The target is a stress-response A/B barrel domain-containing protein from leotiomyceta: MAPIERITMFKIPNEADRDRVLEQYKVLAKTATKDGKPYITTMAFGPTIPDPRNKGFNLAVKMTFASLDDMKYYDTECDAHKALKAVVGPVKEDIVSAYFESLV

The starting binder is an antibody Fv: VH: EVQLVQSGAEVKKPGESLKISCKGSGYSFTNYFIGWVRQMPGKGLEWMGVIYPDDSDTRYSPSFQGQVTISADKSISTAYLQWSSLKASDTAMYYCARVKVILTLSGIDLLLEVWGKGTTVTVSS VL: QSVLTQPPSASGTPGQRVTISCSGSSSNIGAGDVYWYQQLPGTAPKLFIYRNKPYSSGVPDRFSGSKSGTSASLAISGLRSEDEADYYCAAVEKGTFLLVFGTGTKVTVL

Folding the sequences together gives this model.
Amino acid sequence: MAPIERITMFKIPNEADRDRVLEQYKVLAKTATKDGKPYITTMAFGPTIPDPRNKGFNLAVKMTFASLDDMKYYDTECDAHKALKAVVGPVKEDIVSAYFESLV
Amino acid sequence: EVQLVQSGAEVKKPGESLKISCKGSGYSFTNYFIGWVRQMPGKGLEWMGVIYPDDSDTRYSPSFQGQVTISADKSISTAYLQWSSLKASDTAMYYCARVKVILTLSGIDLLLEVWGKGTTVTVSS
Amino acid sequence: QSVLTQPPSASGTPGQRVTISCSGSSSNIGAGDVYWYQQLPGTAPKLFIYRNKPYSSGVPDRFSGSKSGTSASLAISGLRSEDEADYYCAAVEKGTFLLVFGTGTKVTVL
């Protein structure tokens, strides 16, 4: 089973809303579990450093999962992520998300 | 302005089916949970459950699991509460509410920020 | 269904302080935040208190909450005739999407 890398970026025009979402990601990092155990292998997130290539996406999230099944659990079953979706949804203007197996 | 418009009062007989509605406007309907609350005549508030319209993820109170169906049609920004066979004990006011969710270290908070005006359901022989 | 316990009624005269108790368990009030809803006669409930403080600018500052262990309290300072309503505490069962309401307290202004 190969680890899965996941990259998500959000466009959240109101910076106070973005900062509130970032605080919720800090809580998710501490509370997301599968069968009562942490299952997100690594997590990094923060406001993007300003660059024209960001195209207005001002929040980035990177996660690693031990397997595709764990990443799918995050998407459909994880209660902490379900709550987070309801926090981000009202304030996001756009989202880009991809997941992949690293070649290195 | 954010509003939840509920369907009109219903008078039914035991055994009949019923589907009542809650239409959201003035906000991104799919991005908020919609909750349902029952209030029997002269009684307190009872939590029935929630739906997340984006993916139809539905969570019922144990007392209402299998007794009602909560659903949504996000294409028309509408949530529904449905009975396949009404009982006299279903006589009540039914509120829908838009729910704000906050993730906390102890779990979640569910804040019923916006309420519909309610739908009165009367079931009598 | 789980329920939080409240006294059925409370009363006071204009200007008095009225308190309403709410008793729960370690899995709800003891584990998380407490909410209070006001229901005026013939109307839908309104979220009044979250984390012991008025939820919005439309809620008078004379309303406040407190929490200790598995119990919570709503206080109304300077009671006014417009405060006559039903008041419900609420909490979430830990680790769930299950909201639990209190039994409700009717506040009467004498």
């Amino acid at each position: 089973m190969a680890p899965i890398e996941r990259i998500t970026m959000f466009k959240i025009p109101n910076e106070a809303d973005r900062d509130r979402v970032l605080e919720q990601y800090k809580v998710l990092a501490k509370t997301a579990t599968k069968d009562g155990k942490p299952y997100i292998t690594t997590m990094a997130f923060g406001p993007t450093i300003p660059d024209p290539r960001n195209k207005g996406f001002n929040l980035a999230v990177k996660m690693t999962f031990a397997s595709l099944d764990d990443m799918k659990y995050y998407d459909t079953e994880c209660d902490a992520h379900k709550a987070l979706k309801a926090v981000v949804g009202p304030v996001k203007e756009d989202i880009v998300s991809a997941y992949f197996e690293s070649l290195v | 302005e954010v509003q939840l418009v509920q369907s009109g009062a219903e008078v039914k007989k035991p055994g009949e089916s019923l589907k009542i509605s809650c239409k959201g406007s003035g906000y991104s309907f799919t991005n908020y949970f919609i909750g349902w609350v029952r209030q029997m005549p002269g009684k307190g508030l009872e939590w029935m459950g929630v739906i997340y319209p984006d993916d139809s993820d539905t969570r019922y109170s144990p007392s209402f699991q299998g007794q009602v169906t909560i659903s949504a049609d996000k294409s028309i920004s509408t949530a529904y509460l449905q009975w396949s066979s009404l009982k006299a004990s279903d006589t009540a006011m039914y509120y829908c509410a838009r729910v704000k969710v906050i993730l906390t270290l102890s779990g979640i908070d569910l804040l019923l920020e916006v309420w519909g005006k309610g739908t009165t359901v009367t079931v009598s022989s | 269904q789980s329920v939080l316990t409240q006294p059925p009624s409370a009363s006071g005269t204009p200007g008095q302080r009225v308190t309403i108790s709410c008793s729960g368990s370690s899995s709800n009030i003891g584990a998380g935040d407490v909410y209070w809803y006001q229901q005026l006669p013939g109307t839908a409930p309104k979220l009044f208190i979250y984390r012991n403080k008025p939820y919005s600018s439309g809620v008078p500052d004379r309303f406040s909450g407190s929490k200790s262990g598995t119990s919570a309290s709503l206080a109304i300072s300077g009671l006014r005739s417009e405060d006559e309503a039903d008041y419900y505490c609420a909490a979430v069962e830990k680790g769930t999407f299950l909201l639990v309401f209190g039994t409700g307290t009717k506040v009467t202004v004498l």

Numbering runs sequentially along each chain. Antibody residues are labelled heavy or light, and all others belong to the target. All structures and binding effects here are computed by a prediction model, not measured at the bench.

The site is mostly helical, formed by residues from Gln24 to Thr31 and from Thr76 to Gly89, with Pro90 and Lys92 in the following loop. Heavy Phe33 and Tyr52 lie against Lys82 and Ala86, heavy Asp55 and Asp57 form salt bridges with Lys82, and heavy Arg59 pairs with Asp79. Heavy CDR3 spans both helical stretches, heavy CDR1 covers Pro90, and light Phe97 rests on Asp79 and Lys82. This design is our first lead.

Heavy Y52S with heavy V101S makes predicted binding much weaker. In the lead, heavy Tyr52 covers Lys82 and Ala86, and heavy Val101 covers Ala83 and Ala86. The mutant has no reliable pose, plausibly because two small, polar serines cannot bury those alanine methyl groups.

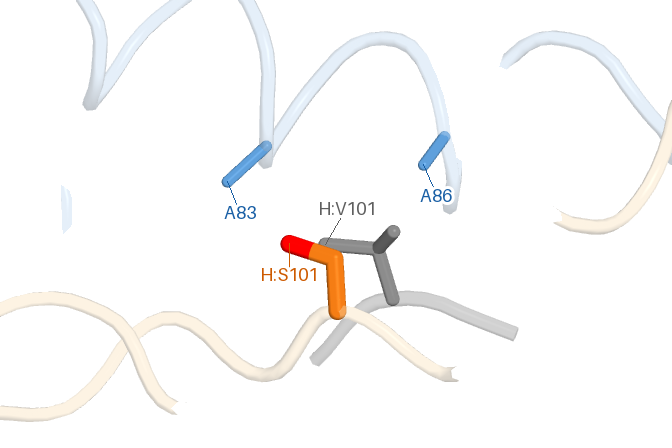
Heavy V101S beside target Ala83 and Ala86, with the old side chain gray, the new one orange and the target's residues blue. Throughout, dashed lines are the polar contacts of just the one model drawn; a bond that most other predictions lack is treated as absent in the text.

For the heavy D55Y and L103S mutant, we'd expect binding to be far weaker than the current lead's. Heavy Asp55 pairs with Lys82, while heavy Leu103 nestles among Val27, Leu28, Ala80 and Ala83 and hydrogen-bonds to Gln24 through its backbone. With both a charge and a hydrophobic plug gone, the model cannot place the antibody confidently.

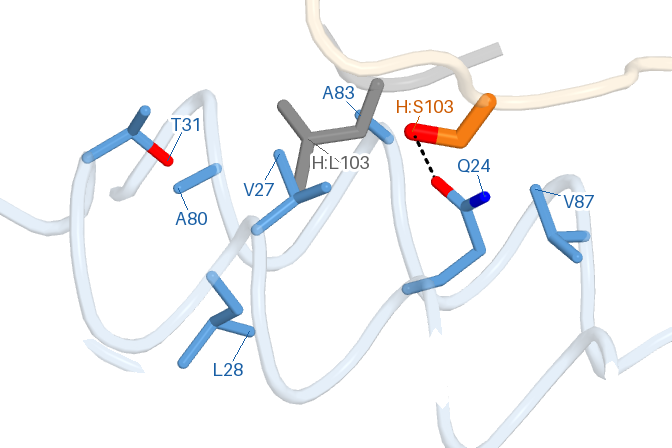
Heavy L103S among target Gln24, Val27, Leu28, Ala80 and Ala83.

The model says heavy Y32H with heavy I102Q greatly weakens the interface. The histidine still meets Pro90, and the glutamine grazes Gln24 as the isoleucine does. Elsewhere heavy Asp55 loses its bridge to Lys82, but the contacts at the substituted positions don't explain so large a drop.

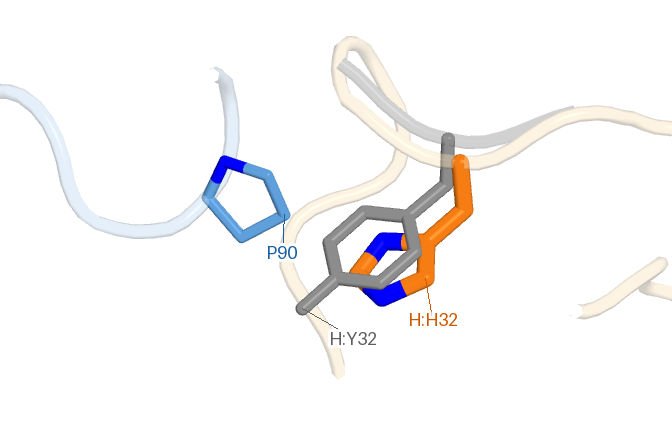
Heavy Y32H next to target Pro90.

Within the antibody, heavy D55S, heavy R59L and light F97K sharply decrease predicted affinity. They remove charged partners for Lys82 and Asp79, along with the ring lying across both, and no dependable pose remains. The new lysine may also repel Lys82.

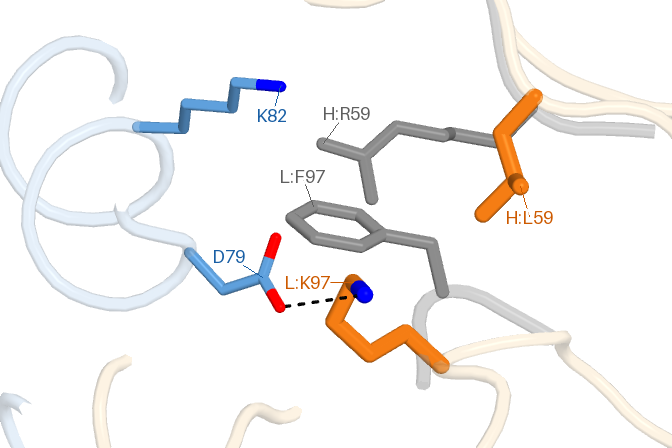
Light F97K and heavy R59L with target Asp79 and Lys82.

Heavy D57P with heavy L103S makes computed binding much weaker. The proline gives up a salt bridge to Lys82 and may strain its loop, the serine again leaves the hydrophobic patch without its leucine, and the pose is uncertain. Two poor mutants now share heavy L103S, which is suggestive, though neither isolates it.

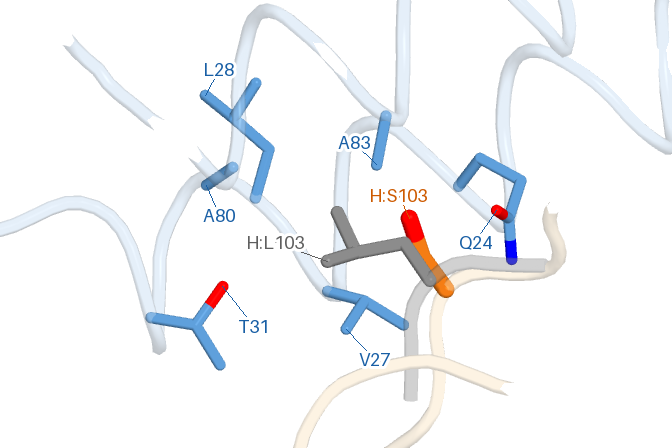
Heavy L103S, laid onto the earlier design's pose, near target Val27, Leu28, Ala80 and Ala83.

With heavy N31F, K100F and L103I, we'd expect far weaker binding than the current lead's. Heavy Asn31 hydrogen-bonds to the Gly89 backbone, which a phenyl ring cannot do, while heavy Lys100 has no consistent target contact. Isoleucine branches closer to the backbone than leucine and may fit the patch poorly, but without a trustworthy pose that is conjecture.

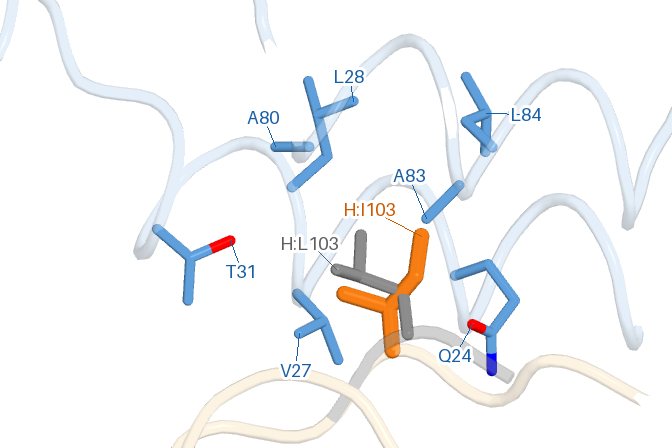
Heavy L103I among target Val27, Leu28, Ala80, Ala83 and Leu84.

The model says heavy T30E with heavy N31Y strengthens the interface. Heavy Tyr31 still lies against Gly89 and Pro90, and trades the hydrogen bond to Gly89 for one to Lys92. Heavy position 30 makes no lasting contact before or after, so the tyrosine's reach is an attractive explanation, although the two substitutions aren't separated. This mutant becomes the current lead.

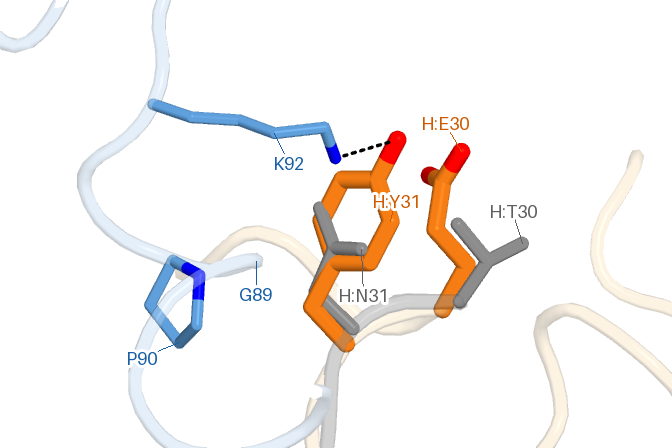
Heavy N31Y and T30E with target Gly89, Pro90 and Lys92.

Heavy L105I and light F97L together greatly decrease modelled affinity. Heavy Leu105 rests on Lys30, whereas isoleucine only skims Val27, Lys30 and Thr31. Light Leu97 keeps Asp79 but loses Lys82. Meanwhile heavy Asp55 switches from Lys82 to Lys85 and heavy Arg59 presses against Lys82, probably an unfavorable meeting of positive charges.

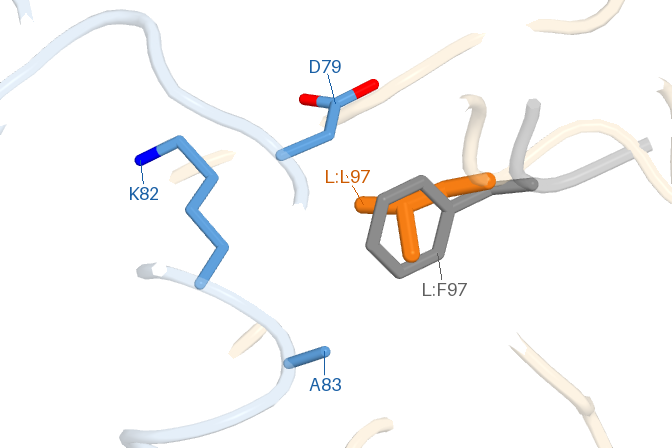
Light F97L beside target Asp79, Lys82 and Ala83.

Heavy D57F with light V92S and L98N makes predicted binding stronger. Heavy Phe57 forfeits a salt bridge but stays against Lys82, whose long aliphatic stem can suit a ring. Heavy Tyr52 recovers the Lys82 contact seen at the start, and heavy Arg59 gains a salt bridge to Glu77 and a hydrogen bond to its backbone. Neither light position steadily touches the target, though indirect effects are possible. All three substitutions carry forward.

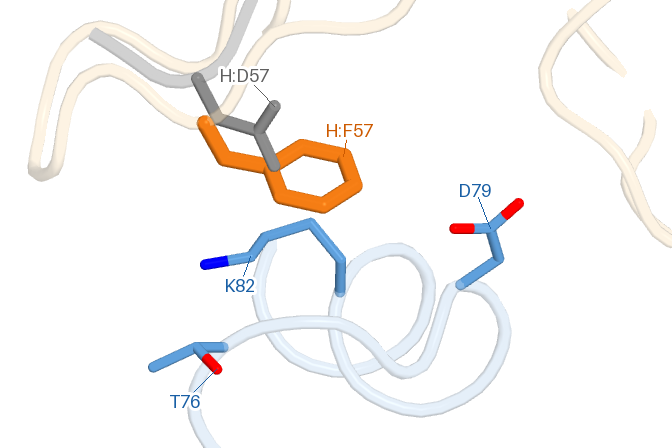
Heavy D57F near target Thr76, Asp79 and Lys82.

For the heavy Y31I and light F97L mutant, we'd expect binding to be much weaker than the current lead's. Isoleucine keeps Gly89 and Pro90 but cannot hydrogen-bond to Lys92. Light Leu97 holds Asp79 and Lys82, and its backbone gains a hydrogen bond to Asp79, but it misses Ala83, which the phenylalanine reaches in this lead. Shorter reach at either position could be responsible.

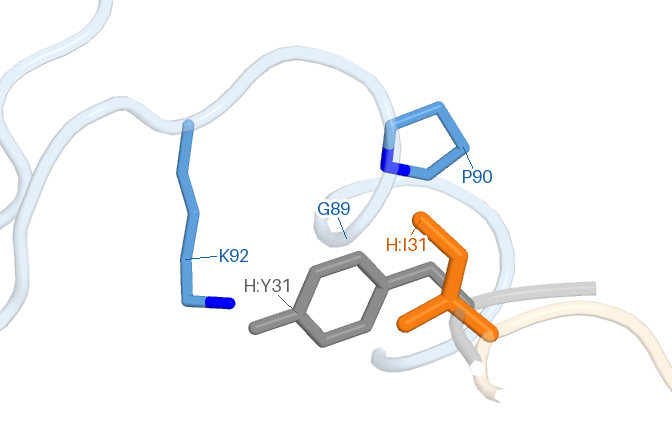
Heavy Y31I with target Gly89, Pro90 and Lys92.

According to the model, heavy I102F with light G95N strengthens the interface. Heavy Phe102 brushes Ala83 and Val87 in addition to Gln24, light position 95 grazes Asp79 either way, and heavy Val101 actually loses Ala86. These marginal contacts don't really explain the gain. Both substitutions join the current lead.

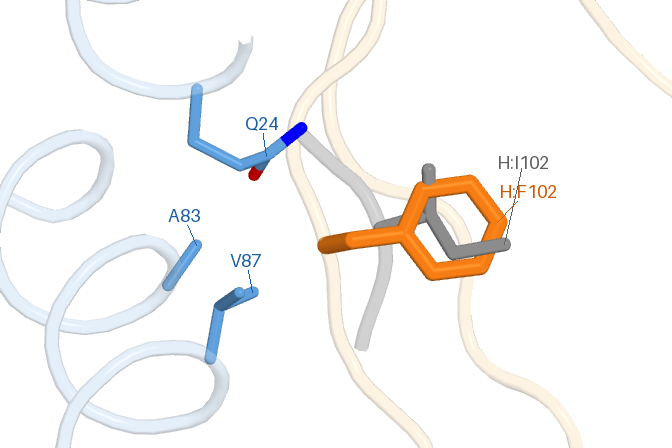
Heavy I102F near target Gln24, Ala83 and Val87.

In the heavy chain, V101N and I108L sharply decrease predicted affinity. Heavy Val101 and Ile108 both sit on Ala83 in the lead, the latter also on Asp79, and the mutant finds no convincing pose. A polar amide over an alanine seems a poor match, though the leucine's altered shape may matter too.

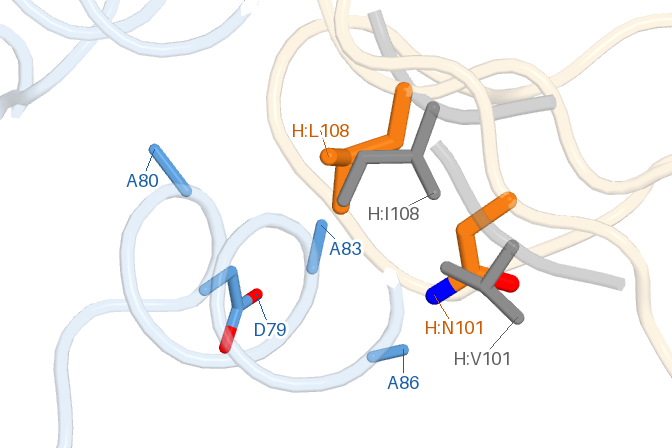
Heavy V101N and I108L with target Asp79, Ala80, Ala83 and Ala86.

Heavy F57I with heavy R59Y makes computed binding weaker. Isoleucine still touches Lys82, and tyrosine hydrogen-bonds to Asp79 while lying against it and Lys82. That apparently doesn't repay the loss of the arginine's salt bridges to Glu77 and Asp79 and its bond to the Glu77 backbone, or perhaps of the phenyl ring.

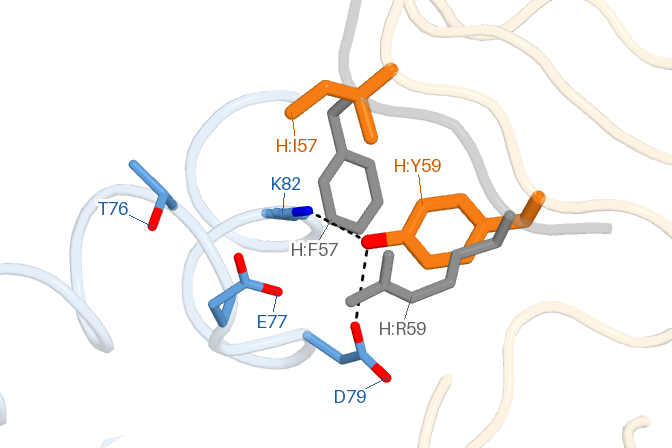
Heavy R59Y and F57I beside target Thr76, Glu77, Asp79 and Lys82.

For heavy F57L, R59M and I108M, we'd expect weaker binding than the current lead's. Heavy Met108 preserves the contacts with Asp79 and Ala83, and heavy Leu57 and Met59 both touch Lys82. However, the arginine's bridges are gone, and heavy Phe33, Tyr52 and Asp55 all let go of Lys82. Those losses probably outweigh heavy Val101 regaining Ala86.

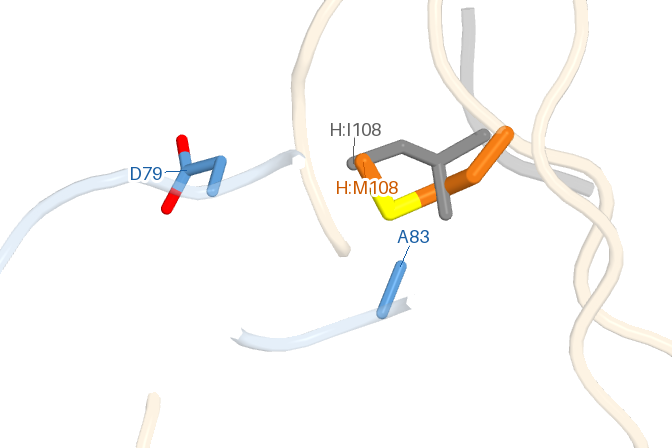
Heavy I108M next to target Asp79 and Ala83.

The model says heavy Y31D with the reversion heavy F102I weakens the interface. Aspartate stays on Gly89 and Pro90 but makes no bond to Lys92 despite its charge, perhaps because it is too short. Heavy Ile102 grazes only Gln24. Heavy Val101 regains Ala86, but heavy Leu103 loses Ala83 and light Phe97 loses Lys82.

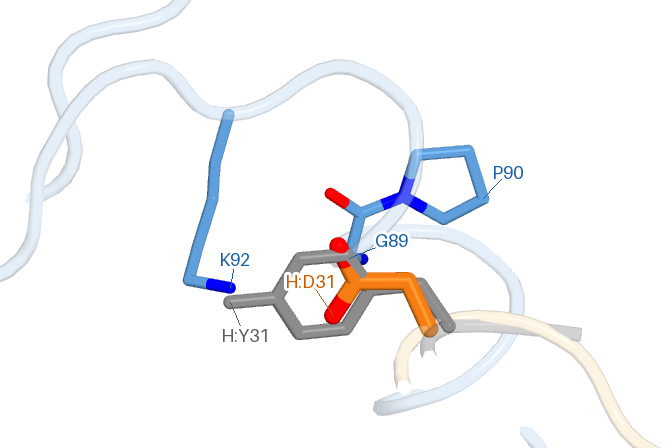
Heavy Y31D with target Gly89, Pro90 and Lys92.

Together, heavy Y32F, F33N and R59I greatly decrease predicted affinity. Heavy Phe32 keeps Pro90, but heavy Asn33 scarcely reaches Ala86, where the ring covers both it and Lys82. Heavy Ile59 abandons the acidic pair for Lys82. Although heavy Val101 recovers Ala86, heavy Tyr31 loses its Lys92 bond and heavy Tyr52 and Asp55 lose Lys82, suggesting a broad loosening.

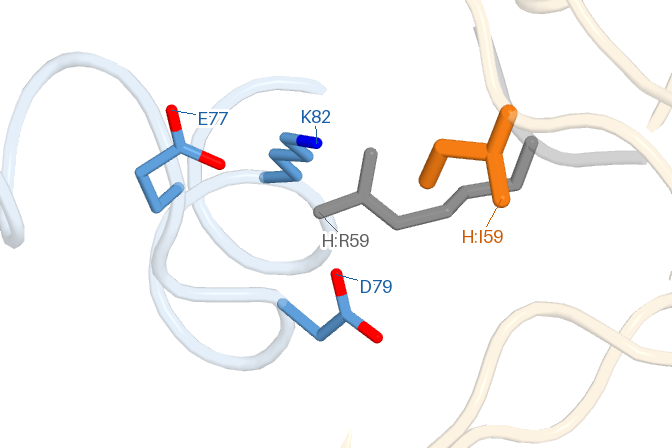
Heavy R59I near target Glu77, Asp79 and Lys82.

Heavy Y32R, F57S and L105V make modelled binding weaker. Heavy Arg32 still meets Pro90, heavy Ser57 swaps packing against Lys82 for a hydrogen bond, and heavy Val105 leaves Lys30, merely skimming Val27 and Thr31. Lys82 also loses heavy Tyr52 and Asp55 and is crowded by the like-charged heavy Arg59, which may add to the cost.

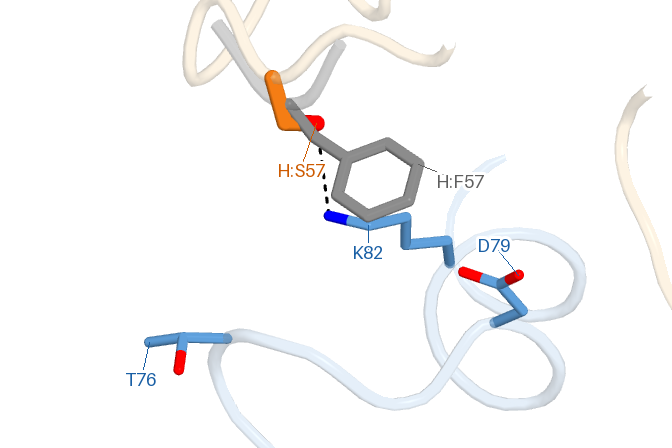
Heavy F57S beside target Thr76, Asp79 and Lys82.

The best design overall therefore carries heavy T30E, N31Y, D57F and I102F with light V92S, G95N and L98N. It is predicted to bind far better than the start, and its interface is modelled with confidence.

Its sequence is: VH: EVQLVQSGAEVKKPGESLKISCKGSGYSFEYYFIGWVRQMPGKGLEWMGVIYPDDSFTRYSPSFQGQVTISADKSISTAYLQWSSLKASDTAMYYCARVKVFLTLSGIDLLLEVWGKGTTVTVSS VL: QSVLTQPPSASGTPGQRVTISCSGSSSNIGAGDVYWYQQLPGTAPKLFIYRNKPYSSGVPDRFSGSKSGTSASLAISGLRSEDEADYYCAASEKNTFNLVFGTGTKVTVL

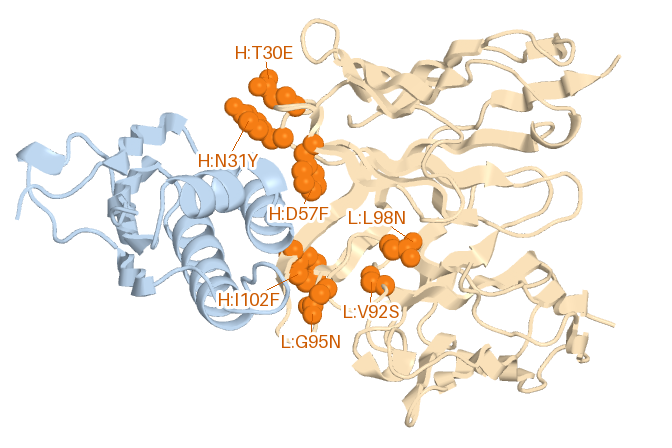
The whole final complex, with the target pale blue, the antibody pale orange and the side chains that differ from the start as orange spheres.

What the predictions favor against this target is hydrophobic cover over the helices, bordered by matched charges. Heavy Leu103 fills the patch of Val27, Leu28, Ala80 and Ala83, supported by heavy Val101 and Ile108 on Ala83 and heavy Leu105 on Lys30. Lys82 seems best served by aromatic rings, from heavy Phe33, Tyr52 and Phe57 and light Phe97, plus a carboxylate from heavy Asp55. Glu77 and Asp79 call for arginine at heavy position 59, and the Pro90 loop suits a tyrosine at heavy position 31, long enough to bond to Lys92.

The predictions argue against polar side chains on the hydrophobic patch, beta-branched replacements for heavy Leu103 and Leu105, removing the rings around Lys82, and neutralizing heavy Arg59 or pushing it toward that lysine. Because every mutant combines substitutions, these preferences are inferred from the combinations and are not established for any single residue.